# Antibody loops against a winged helix-turn-helix domain

The target is a winged helix-turn-helix domain-containing protein from unclassified Candidatus Omnitrophota.

Target sequence: MIMQEQYQAIGESAGKVYKVLEGGTALTVKALQREAGVADAGLFNQALGWLAREGKLEFQKRGNSCVISLVGAQAAI

Starting Fv, numbered sequentially along each chain: VH: QVQLQESGPGLVKPSETLSLTCTVSGYSISRGDALNWIRQPFGKGLEWMGYILGNGKTSFNPSLKNRVTISRDTSKNQFSLKLSSVTAADTAVYYCARQVSGNKMDYWGQGTTVTVSS VL: DIQMTQSPSSLSASVGDRVTITCRASQDDDFLLNWYQQKPGKAPKLLIYYDSKLQSGVPSRFSGSGSGTDYTFTISSLQPEDIATYFCQQSSPKSMTFGGGTKLEIK

Predicted complex (target, then binder):
């Protein structure tokens, strides 16, 4: 795989994840991956890392799992 | 403080289009949170009808989606519901509500009753 | 589409009683579950989100629990002001579904 294709794939996958989370939507990690349509778990986690690095994600515990949303609490800061 | 208020005709004739407007204050509808329409038929539970996002994208309850249109007017900070081809089964209290993270409705309008009758 | 079966449909209890209401989902697609209180003539008010988290300003006698398809809402000691109809609400990426409601009355 060419390095440029990996960069593009990560960026496109981050865009898909962002679109699923719009509108105040919050999802478990499993549901988010399914709905974003990013079947490769490695690529999905890279997309999450991309969005988290930009400060766009909020993570909250839900029992033994994690719920992800766009930073609404950041907007409230 | 965020406030939502429904307005529109309280009586609609069968086969016509129900049209309601939600006026929002204290929150710009151009922001990202989903703005929802929910209804409650007399003596029944709540039914989600659909939402509109700040960018104009919509989503609808599949059971209603051929009859429901949701639109917005950002200059007036309003969003609107149209429900076509109404019958007596569409008689209900109609609410507008803001959805935030956790897929929860944290602000609701007071509700407006719409009766479908000749 | 996920159907939420809420029970009981109505319930009478005395002040101080422990009240329990259940919701069962027709399937589990990793949805999140919320609980609302609706007093007569008023819009619903959010009480509990993410299955068990208490919304700000909500008294601690209200609680939620459950996972998968089975969820429980509890009032630990019923108060007169808790007369209302209670609804569960599932939220998945494609849809939102409310339970049929439980009308709670004081004996």
């Amino acid at each position: 795989m060419i390095m440029q294709e990996q960069y593009q794939a990560i960026g496109e996958s981050a865009g898909k994840v962002y679109k699923v989370l719009e509108g105040g939507t919050a999802l478990t990690v499993k549901a988010l991956q399914r709905e974003a349509g990013v079947a490769d778990a490695g690529l999905f986690n890279q997309a999450l890392g991309w969005l988290a690095r930009e400060g766009k994600l909020e993570f909250q515990k839900r029992g033994n799992s994690c719920v992800i949303s766009l930073v609404g609490a950041q907007a409230a800061i | 403080q965020v406030q939502l208020q429904e307005s529109g005709p309280g009586l609609v004739k069968p086969s016509e289009t129900l049209s309601l407007t939600c006026t929002v204050s204290g929150y710009s509808i151009s922001r990202g949170d989903a703005l929802n329409w929910i209804r409650q038929p007399f003596g029944k539970g709540l039914e989600w009808m659909g939402y509109i996002l700040g960018n104009g994208k919509t989503s609808f309850n599949p059971s209603l989606k051929n009859r429901v249109t949701i639109s917005r007017d950002t200059s007036k900070n309003q969003f609107s519901l149209k429900l076509s081809s109404v019958t007596a089964a569409d008689t209900a209290v109609y609410y507008c509500a803001r959805q935030v993270s956790g897929n929860k409705m944290d602000y609701w309008g007071q509700g407006t009753t719409v009766t479908v009758s000749s | 589409d996920i159907q939420m079966t809420q029970s009981p449909s109505s319930l009478s209890a005395s002040v101080g009683d422990r009240v329990t209401i259940t919701c069962r989902a027709s399937q589990d697609d990793d949805f999140l579950l919320n609980w609302y209180q609706q007093k007569p003539g008023k819009a619903p008010k959010l009480l509990i989100y993410y299955d068990s988290k208490l919304q700000s300003g909500v008294p601690s006698r209200f609680s939620g629990s459950g996972s998968g398809t089975d969820y429980t809402f509890t009032i630990s000691s019923l108060q007169p002001e808790d007369i209302a109809t209670y609804f569960c609400q599932q939220s998945s990426p494609k849809s939102m579904t409310f339970g049929g409601g439980t009308k709670l009355e004081i004996k």

All structures and binding changes here are computed predictions, not laboratory measurements.

## The light-chain loops

What does VL D29E/F31L do in CDR-L1? Predicted affinity is about the same, and the starting design remains the parent sequence. The longer VL Glu29 keeps its backbone hydrogen bond to target Arg34 and adds a salt bridge, to no evident benefit. VL residue 31 bonds to target Arg62 through its backbone, which leucine can supply as well as phenylalanine.

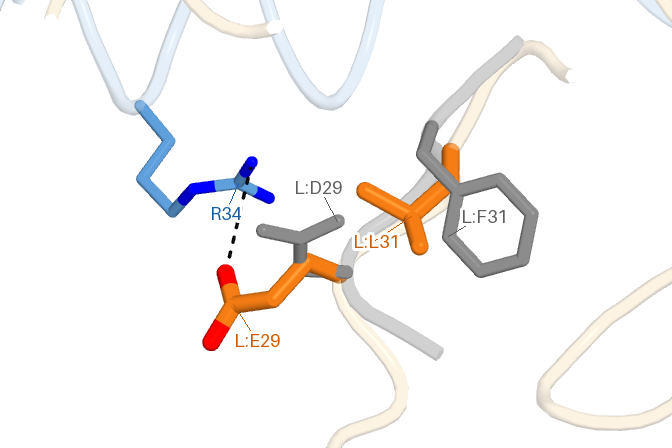
VL D29E/F31L beside target Arg34, with old side chains gray, new ones orange and target residues blue. Each close-up shows one of several predicted models, with close polar atoms joined by dashes; the text counts only contacts that most of the models share.

How does VH Q99V with VL P93F fare? This mutant is predicted to bind more tightly and becomes the parent sequence. In CDR-L3, VL Pro93 rests against target Leu27 and Glu35; phenylalanine also reaches Val20 and Thr25, plausibly covering this partly hydrophobic patch better. In CDR-H3, VH Gln99 only grazes the target, and valine makes no lasting contact. The pose also shifts, so neither swap can claim the gain alone.

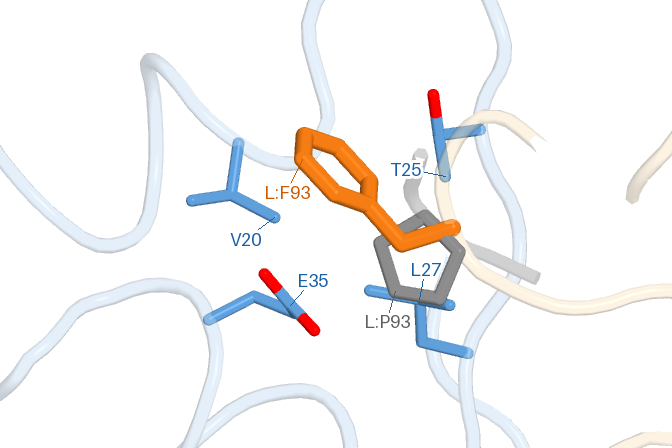
VL P93F with target Val20, Thr25, Leu27 and Glu35.

What follows from VL L32V/F93L? The calculation strongly disfavors it, and the model cannot place the binder reliably. In the parent sequence, VL Leu32 lies against target Arg62 and Val67, while VL Phe93 covers the Val20 patch. Shrinking both may weaken two supports at once, but there are no dependable new contacts to check.

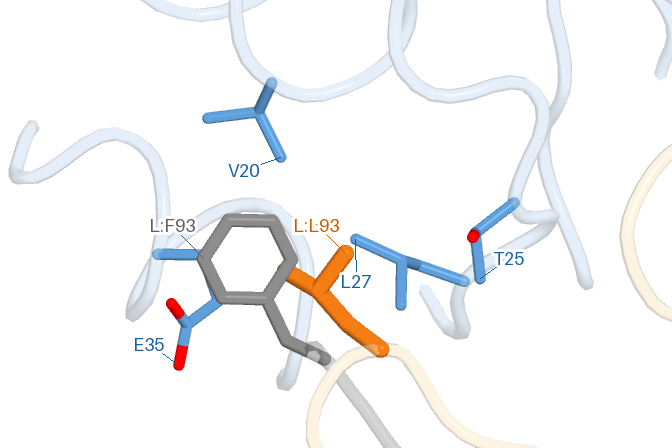
VL F93L with target Val20, Thr25, Leu27 and Glu35.

And VL D29E/F93H? The modelled interaction gets weaker. VL His93 hydrogen-bonds to the backbone of target Val20 but gives up Thr25, and VL Glu29 loses the backbone bond to target Arg34. A smaller, more polar ring may suit the patch less well, though the loss at VL 29 could also contribute.

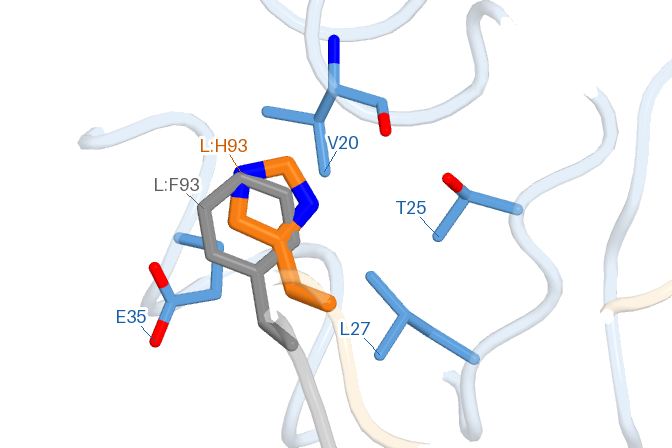
VL F93H with target Val20, Thr25, Leu27 and Glu35.

What happens with VH N103I and VL K53H/F93L? Predicted affinity is far lower, with no trustworthy binding arrangement. In the parent sequence, VH Asn103 only brushes target Gln60, and VL Lys53 in CDR-L2 bonds to the backbone of target Lys61. Both mutants carrying VL Leu93 lose a reliable pose, which casts suspicion on that swap without isolating it.

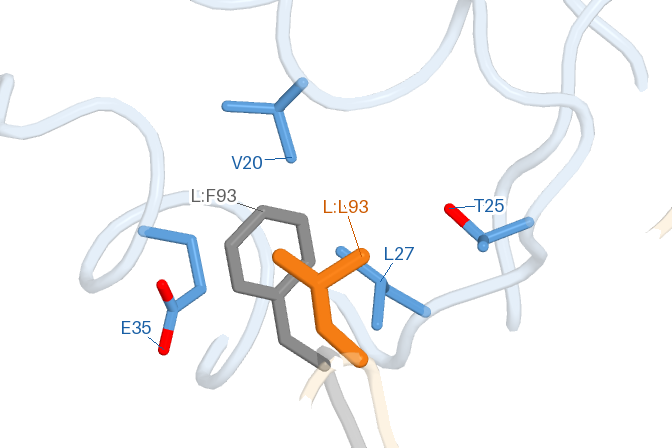
VL F93L with target Val20, Thr25, Leu27 and Glu35.

## CDR-H1 and the target's tail

How does the complex respond to VH S30F/D33F? The modelled interaction is essentially unchanged, and the parent sequence stays. VH Ser30 has no lasting contact, and VH Asp33 merely skims target Gly23, Gly24 and Ala73. The pose shifts, but neither phenylalanine engages the target, so the added hydrophobic surface appears to go unused.

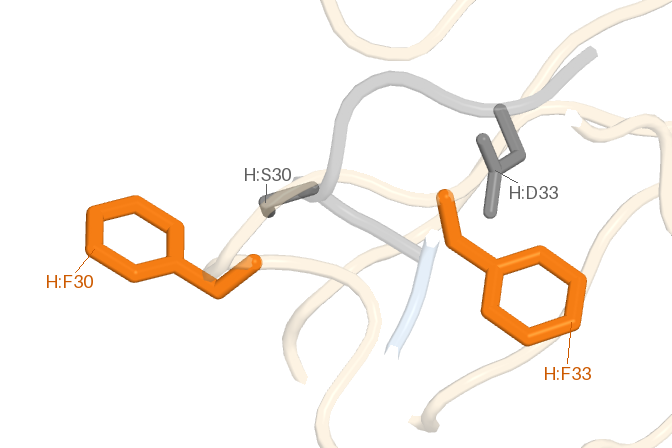
VH S30F/D33F, with the old binder laid onto the new pose and no target residue close enough to draw.

What about VH G32K/K57R with VL K53N? The calculation favors this mutant, and all three swaps carry forward. VH Gly32 makes a backbone-to-backbone bond with target Gly24; in the shifted pose, lysine bonds to Gln74 instead and lies against Gly72. VH Arg57 in CDR-H2 remains peripheral, and VL Asn53 preserves the bond to target Lys61. VH Arg31 gains a salt bridge with target Glu22, and VH Tyr51 meets target Ile77. Engaging the target's C-terminal tail may outweigh the contacts that VL Asp30 loses.

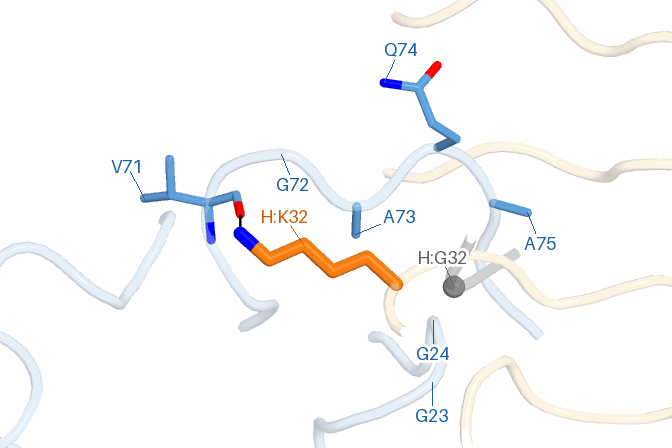
VH G32K near target Gly23, Gly24 and Val71 through Ala75.

What comes of restoring the starting residues with VH K32G/V99Q? Predicted affinity is lower. VH Gly32 lets go of target Gly72 and Gln74, and VH residue 99 drifts from the tail toward target Gly24. VH Tyr51 also leaves target Ile77. This supports a role for the tail, although the two reversions cannot be separated.

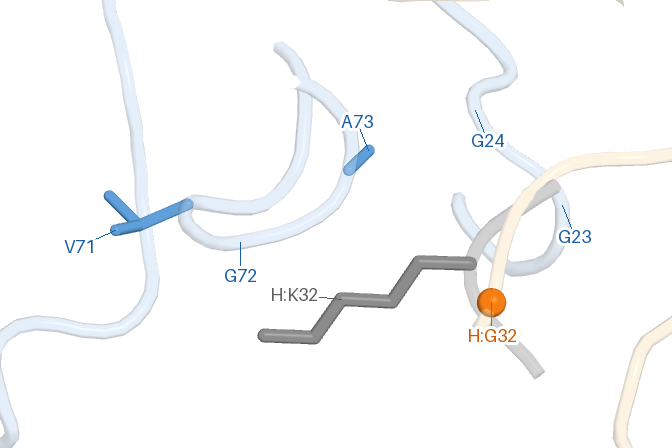
VH K32G near target Gly23, Gly24, Val71, Gly72 and Ala73.

## CDR-H3 and its neighbors

Where does VH S101V with VL F93Y land? It is predicted to bind about as tightly as the parent sequence, which is retained. VL Tyr93 covers the same target residues as phenylalanine, suggesting that the patch tolerates a hydroxyl on the ring. VH residue 101 makes only glancing contacts as serine or valine. VH Lys32 loses its hold on the tail at no apparent net cost, so that particular contact seems dispensable.

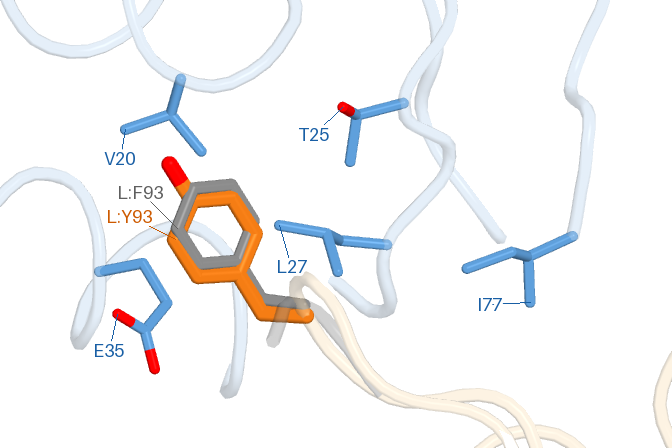
VL F93Y with target Val20, Thr25, Leu27, Glu35 and Ile77.

What is the effect of VH V100Q/N103K with VL S91D? The modelled interaction gets much weaker. VH Lys103 settles against target Gln60, and VH Gln100, like valine, only skims the tail. VL Asp91, however, loses serine's hydrogen bond to the backbone of target Ile77. That residue ends the chain, so its carboxylate might repel aspartate. Other tail contacts fade too, and no single swap can be blamed.

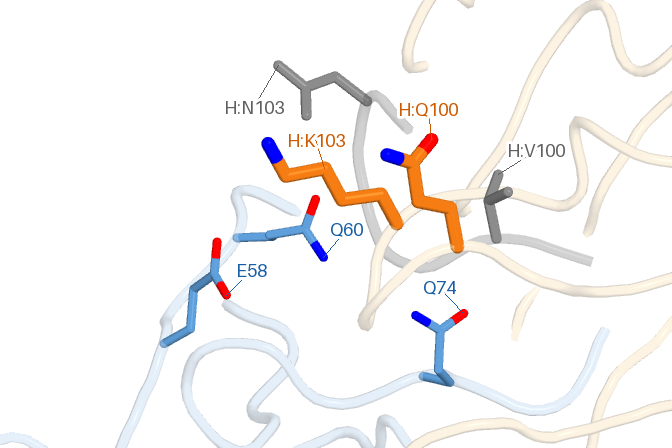
VH V100Q/N103K near target Glu58, Gln60 and Gln74, with the old binder laid onto the new pose.

How does VH V99L/K104R compare? Predicted affinity is higher, making this the new parent sequence. The swapped residues' contacts do not explain why: VH Leu99, like valine, hardly meets the target, and VH Arg104 gives up lysine's salt bridge to target Glu58 and backbone bond to Ala73. The benefit may be indirect, since the shifted pose brings VH Val2 and Arg98 against target Ile77.

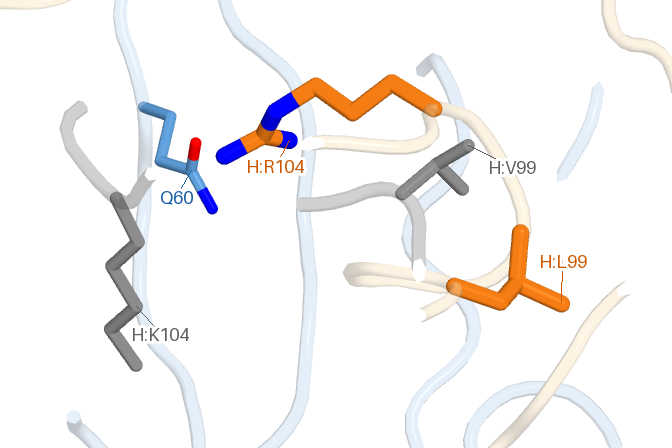
VH V99L/K104R near target Gln60, with the old binder laid onto the new pose.

## CDR-H2 and the acidic stretch of CDR-L1

What does VH L53I with VL D29V do? This mutant is predicted to bind much more weakly. VH Ile53 touches target Gly23 just as leucine does, but VL Val29 loses the backbone bond to target Arg34. As the pose shifts, VL Asp30 loses its salt bridge to that arginine, and VL Phe31 its bond to target Arg62. A branched, nonpolar residue may unsettle this acidic loop, though the VH swap could share responsibility.

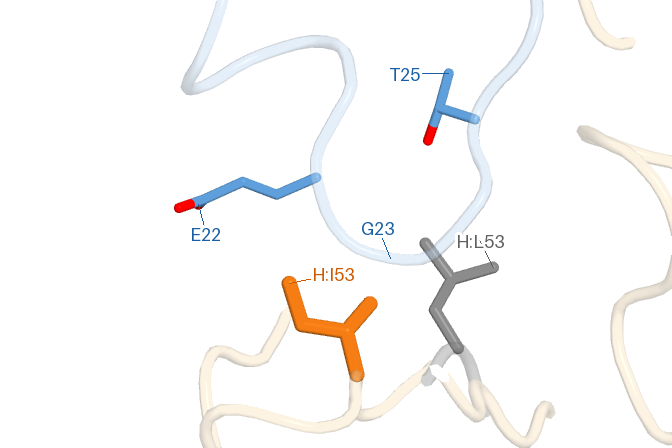
VH L53I with target Glu22, Gly23 and Thr25.

How about VH L53M/L99G? It is disfavored by the calculation. VH Met53 moves its contact from target Gly23 to Gly24, and VH Gly99 loses leucine's faint touch on target Gln74. VH Val2 and Lys32 give up contacts with the tail. Glycine may leave CDR-H3 too flexible, consistent with residue 99 shaping the loop more than contacting the target.

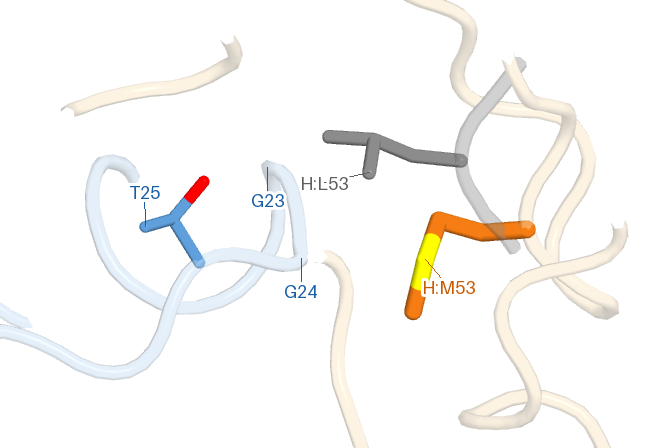
VH L53M with target Gly23, Gly24 and Thr25.

What results from VH R98G with VL D30E? Predicted affinity drops. Glycine removes the VH side chain that lies against target Ile77. VL Glu30 keeps contact with target Lys30 and reaches Thr28 and Ala31, but lacks aspartate's salt bridge to Arg34, so preserving charge does not preserve geometry. VH Ser101 also loses backbone bonds in the shifted pose. Either swap could account for the decline.

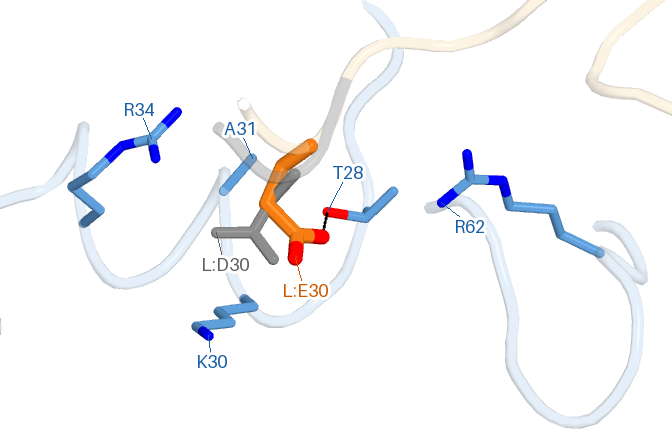
VL D30E with target Thr28, Lys30, Ala31, Arg34 and Arg62.

## The CDR-H3 tip and light-chain packing

How does VH V100Y/S101H with VL N53Q fare? The modelled interaction weakens. VH Tyr100 meets target Gln74 more fully than valine does, and VH His101 keeps serine's backbone bonds while adding a hydrogen bond to target Gln60. The longer VL Gln53 loses the bond to target Lys61, and VH Asn103 loses one to target Ala26. Those losses may outweigh the gains, but the contacts leave the cause uncertain.

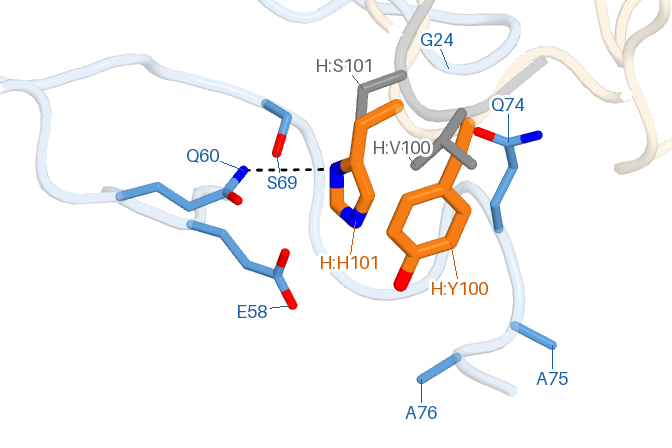
VH V100Y/S101H near target Gly24, Glu58, Gln60, Ser69 and Gln74 through Ala76.

What does VL L32I/F93Y change? Predicted affinity holds roughly steady, and neither swap is kept. VL Tyr93 again reproduces phenylalanine's contacts. VL Ile32 retains target Val67 but not leucine's contacts with Thr28 and Arg62. VL Tyr50 gains contacts with target Gln60 and Arg62, perhaps compensating.

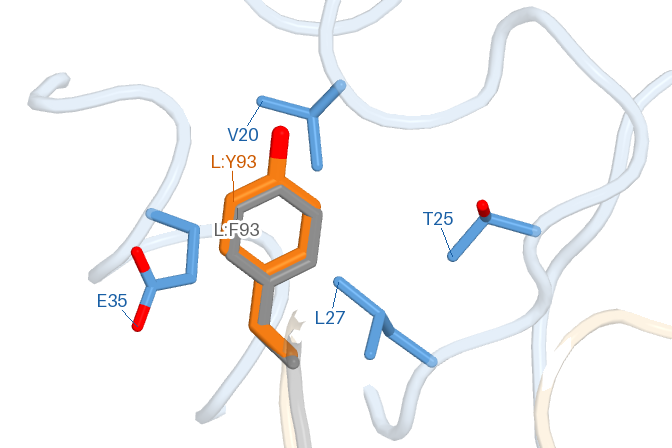
VL F93Y with target Val20, Thr25, Leu27 and Glu35.

What happens with VH D33L/S101W? The mutant is predicted to bind more tightly and becomes the parent sequence. VH Trp101 keeps serine's backbone bonds to target Ala26 and Gln74, and now also nestles against those residues, Gly24, Ser69 and Ala73. Their mostly small side chains plausibly leave room for a broad ring linking the Gly24 loop to the tail. VH Leu33, like aspartate, only skims the tail, but its neighbor VH Lys32 gains contacts there, so both swaps may matter.

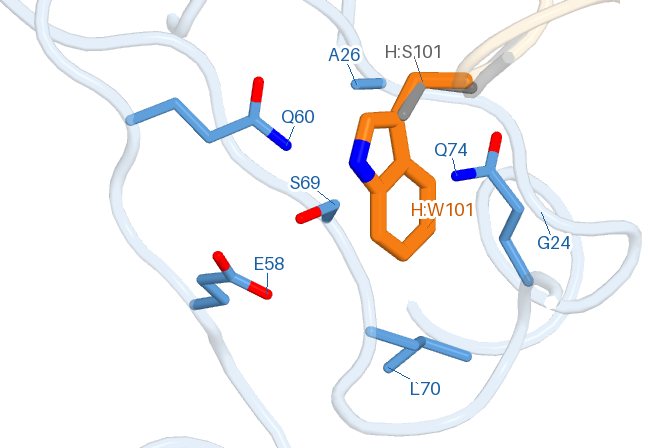
VH S101W with target Gly24, Ala26, Glu58, Gln60, Ser69, Leu70 and Gln74.

And VH V100G with VL F93V? Predicted affinity is far lower. VL Val93 touches target Thr25 and Glu35 but loses phenylalanine's hydrophobic partners, Val20 and Leu27. VH residue 100 has little contact either way, though glycine may loosen the loop. The pose shifts, and VH Tyr27 and Lys32 lose contacts with the tail. The result fits a need for a large ring at VL 93 without proving it.

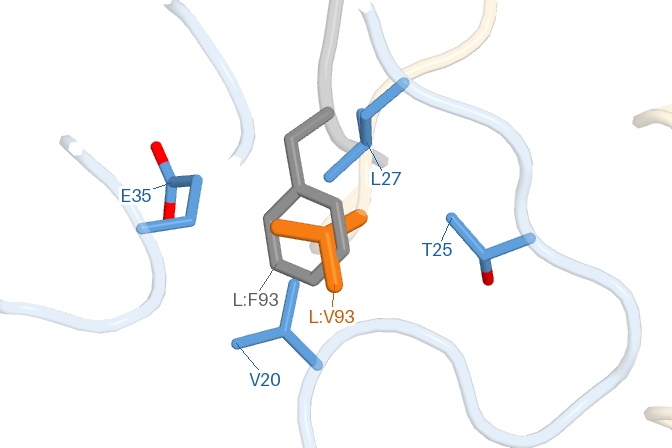
VL F93V with target Val20, Thr25, Leu27 and Glu35.

## What the target asks of a binder

The best design carries VH G32K/D33L/K57R/Q99L/S101W/K104R and VL K53N/P93F. It has a confidently modelled interface and is predicted to bind far more tightly than the start.

Its sequence: VH: QVQLQESGPGLVKPSETLSLTCTVSGYSISRKLALNWIRQPFGKGLEWMGYILGNGRTSFNPSLKNRVTISRDTSKNQFSLKLSSVTAADTAVYYCARLVWGNRMDYWGQGTTVTVSS VL: DIQMTQSPSSLSASVGDRVTITCRASQDDDFLLNWYQQKPGKAPKLLIYYDSNLQSGVPSRFSGSGSGTDYTFTISSLQPEDIATYFCQQSSFKSMTFGGGTKLEIK

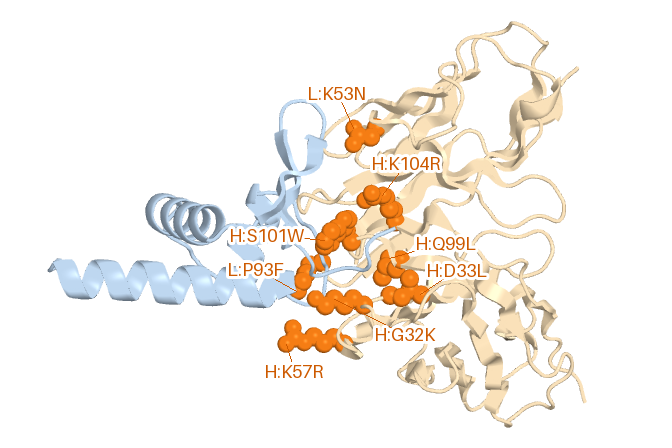
The whole final complex, with the target pale blue, the binder pale orange and side chains that differ from the start as orange spheres.

Because every mutant combines swaps, the preferences at individual positions are inferences. The predictions favor two large aromatics: phenylalanine or tyrosine at VL 93, against target Val20, Leu27 and Glu35, and tryptophan at VH 101, between target Ala26 and the tail.

On the light chain, they favor acidic residues facing the target's arginines, with VL Asp30 paired to Arg34 and VL Asp51 to Arg62, supported by backbone bonds from VL 29 and 31. VL Leu32 or Ile32, together with VL Tyr50, covers target Val67, while VL Asn53 bonds to the backbone of target Lys61.

On the heavy chain, VH Tyr27, Lys32 and Arg98 hold the tail, VH Leu53 lies against target Gly23, and VH Arg57 pairs with target Glu22. A hydrophobic residue at VH 99 is favored despite making little contact.

The calculations argue against leucine, valine or histidine at VL 93, valine at VL 29 or 32, aspartate at VL 91, and glycine at VH 98 through 100. They also advise caution with a longer side chain at VL 30 or glutamine at VL 53, since each loses an existing polar bond.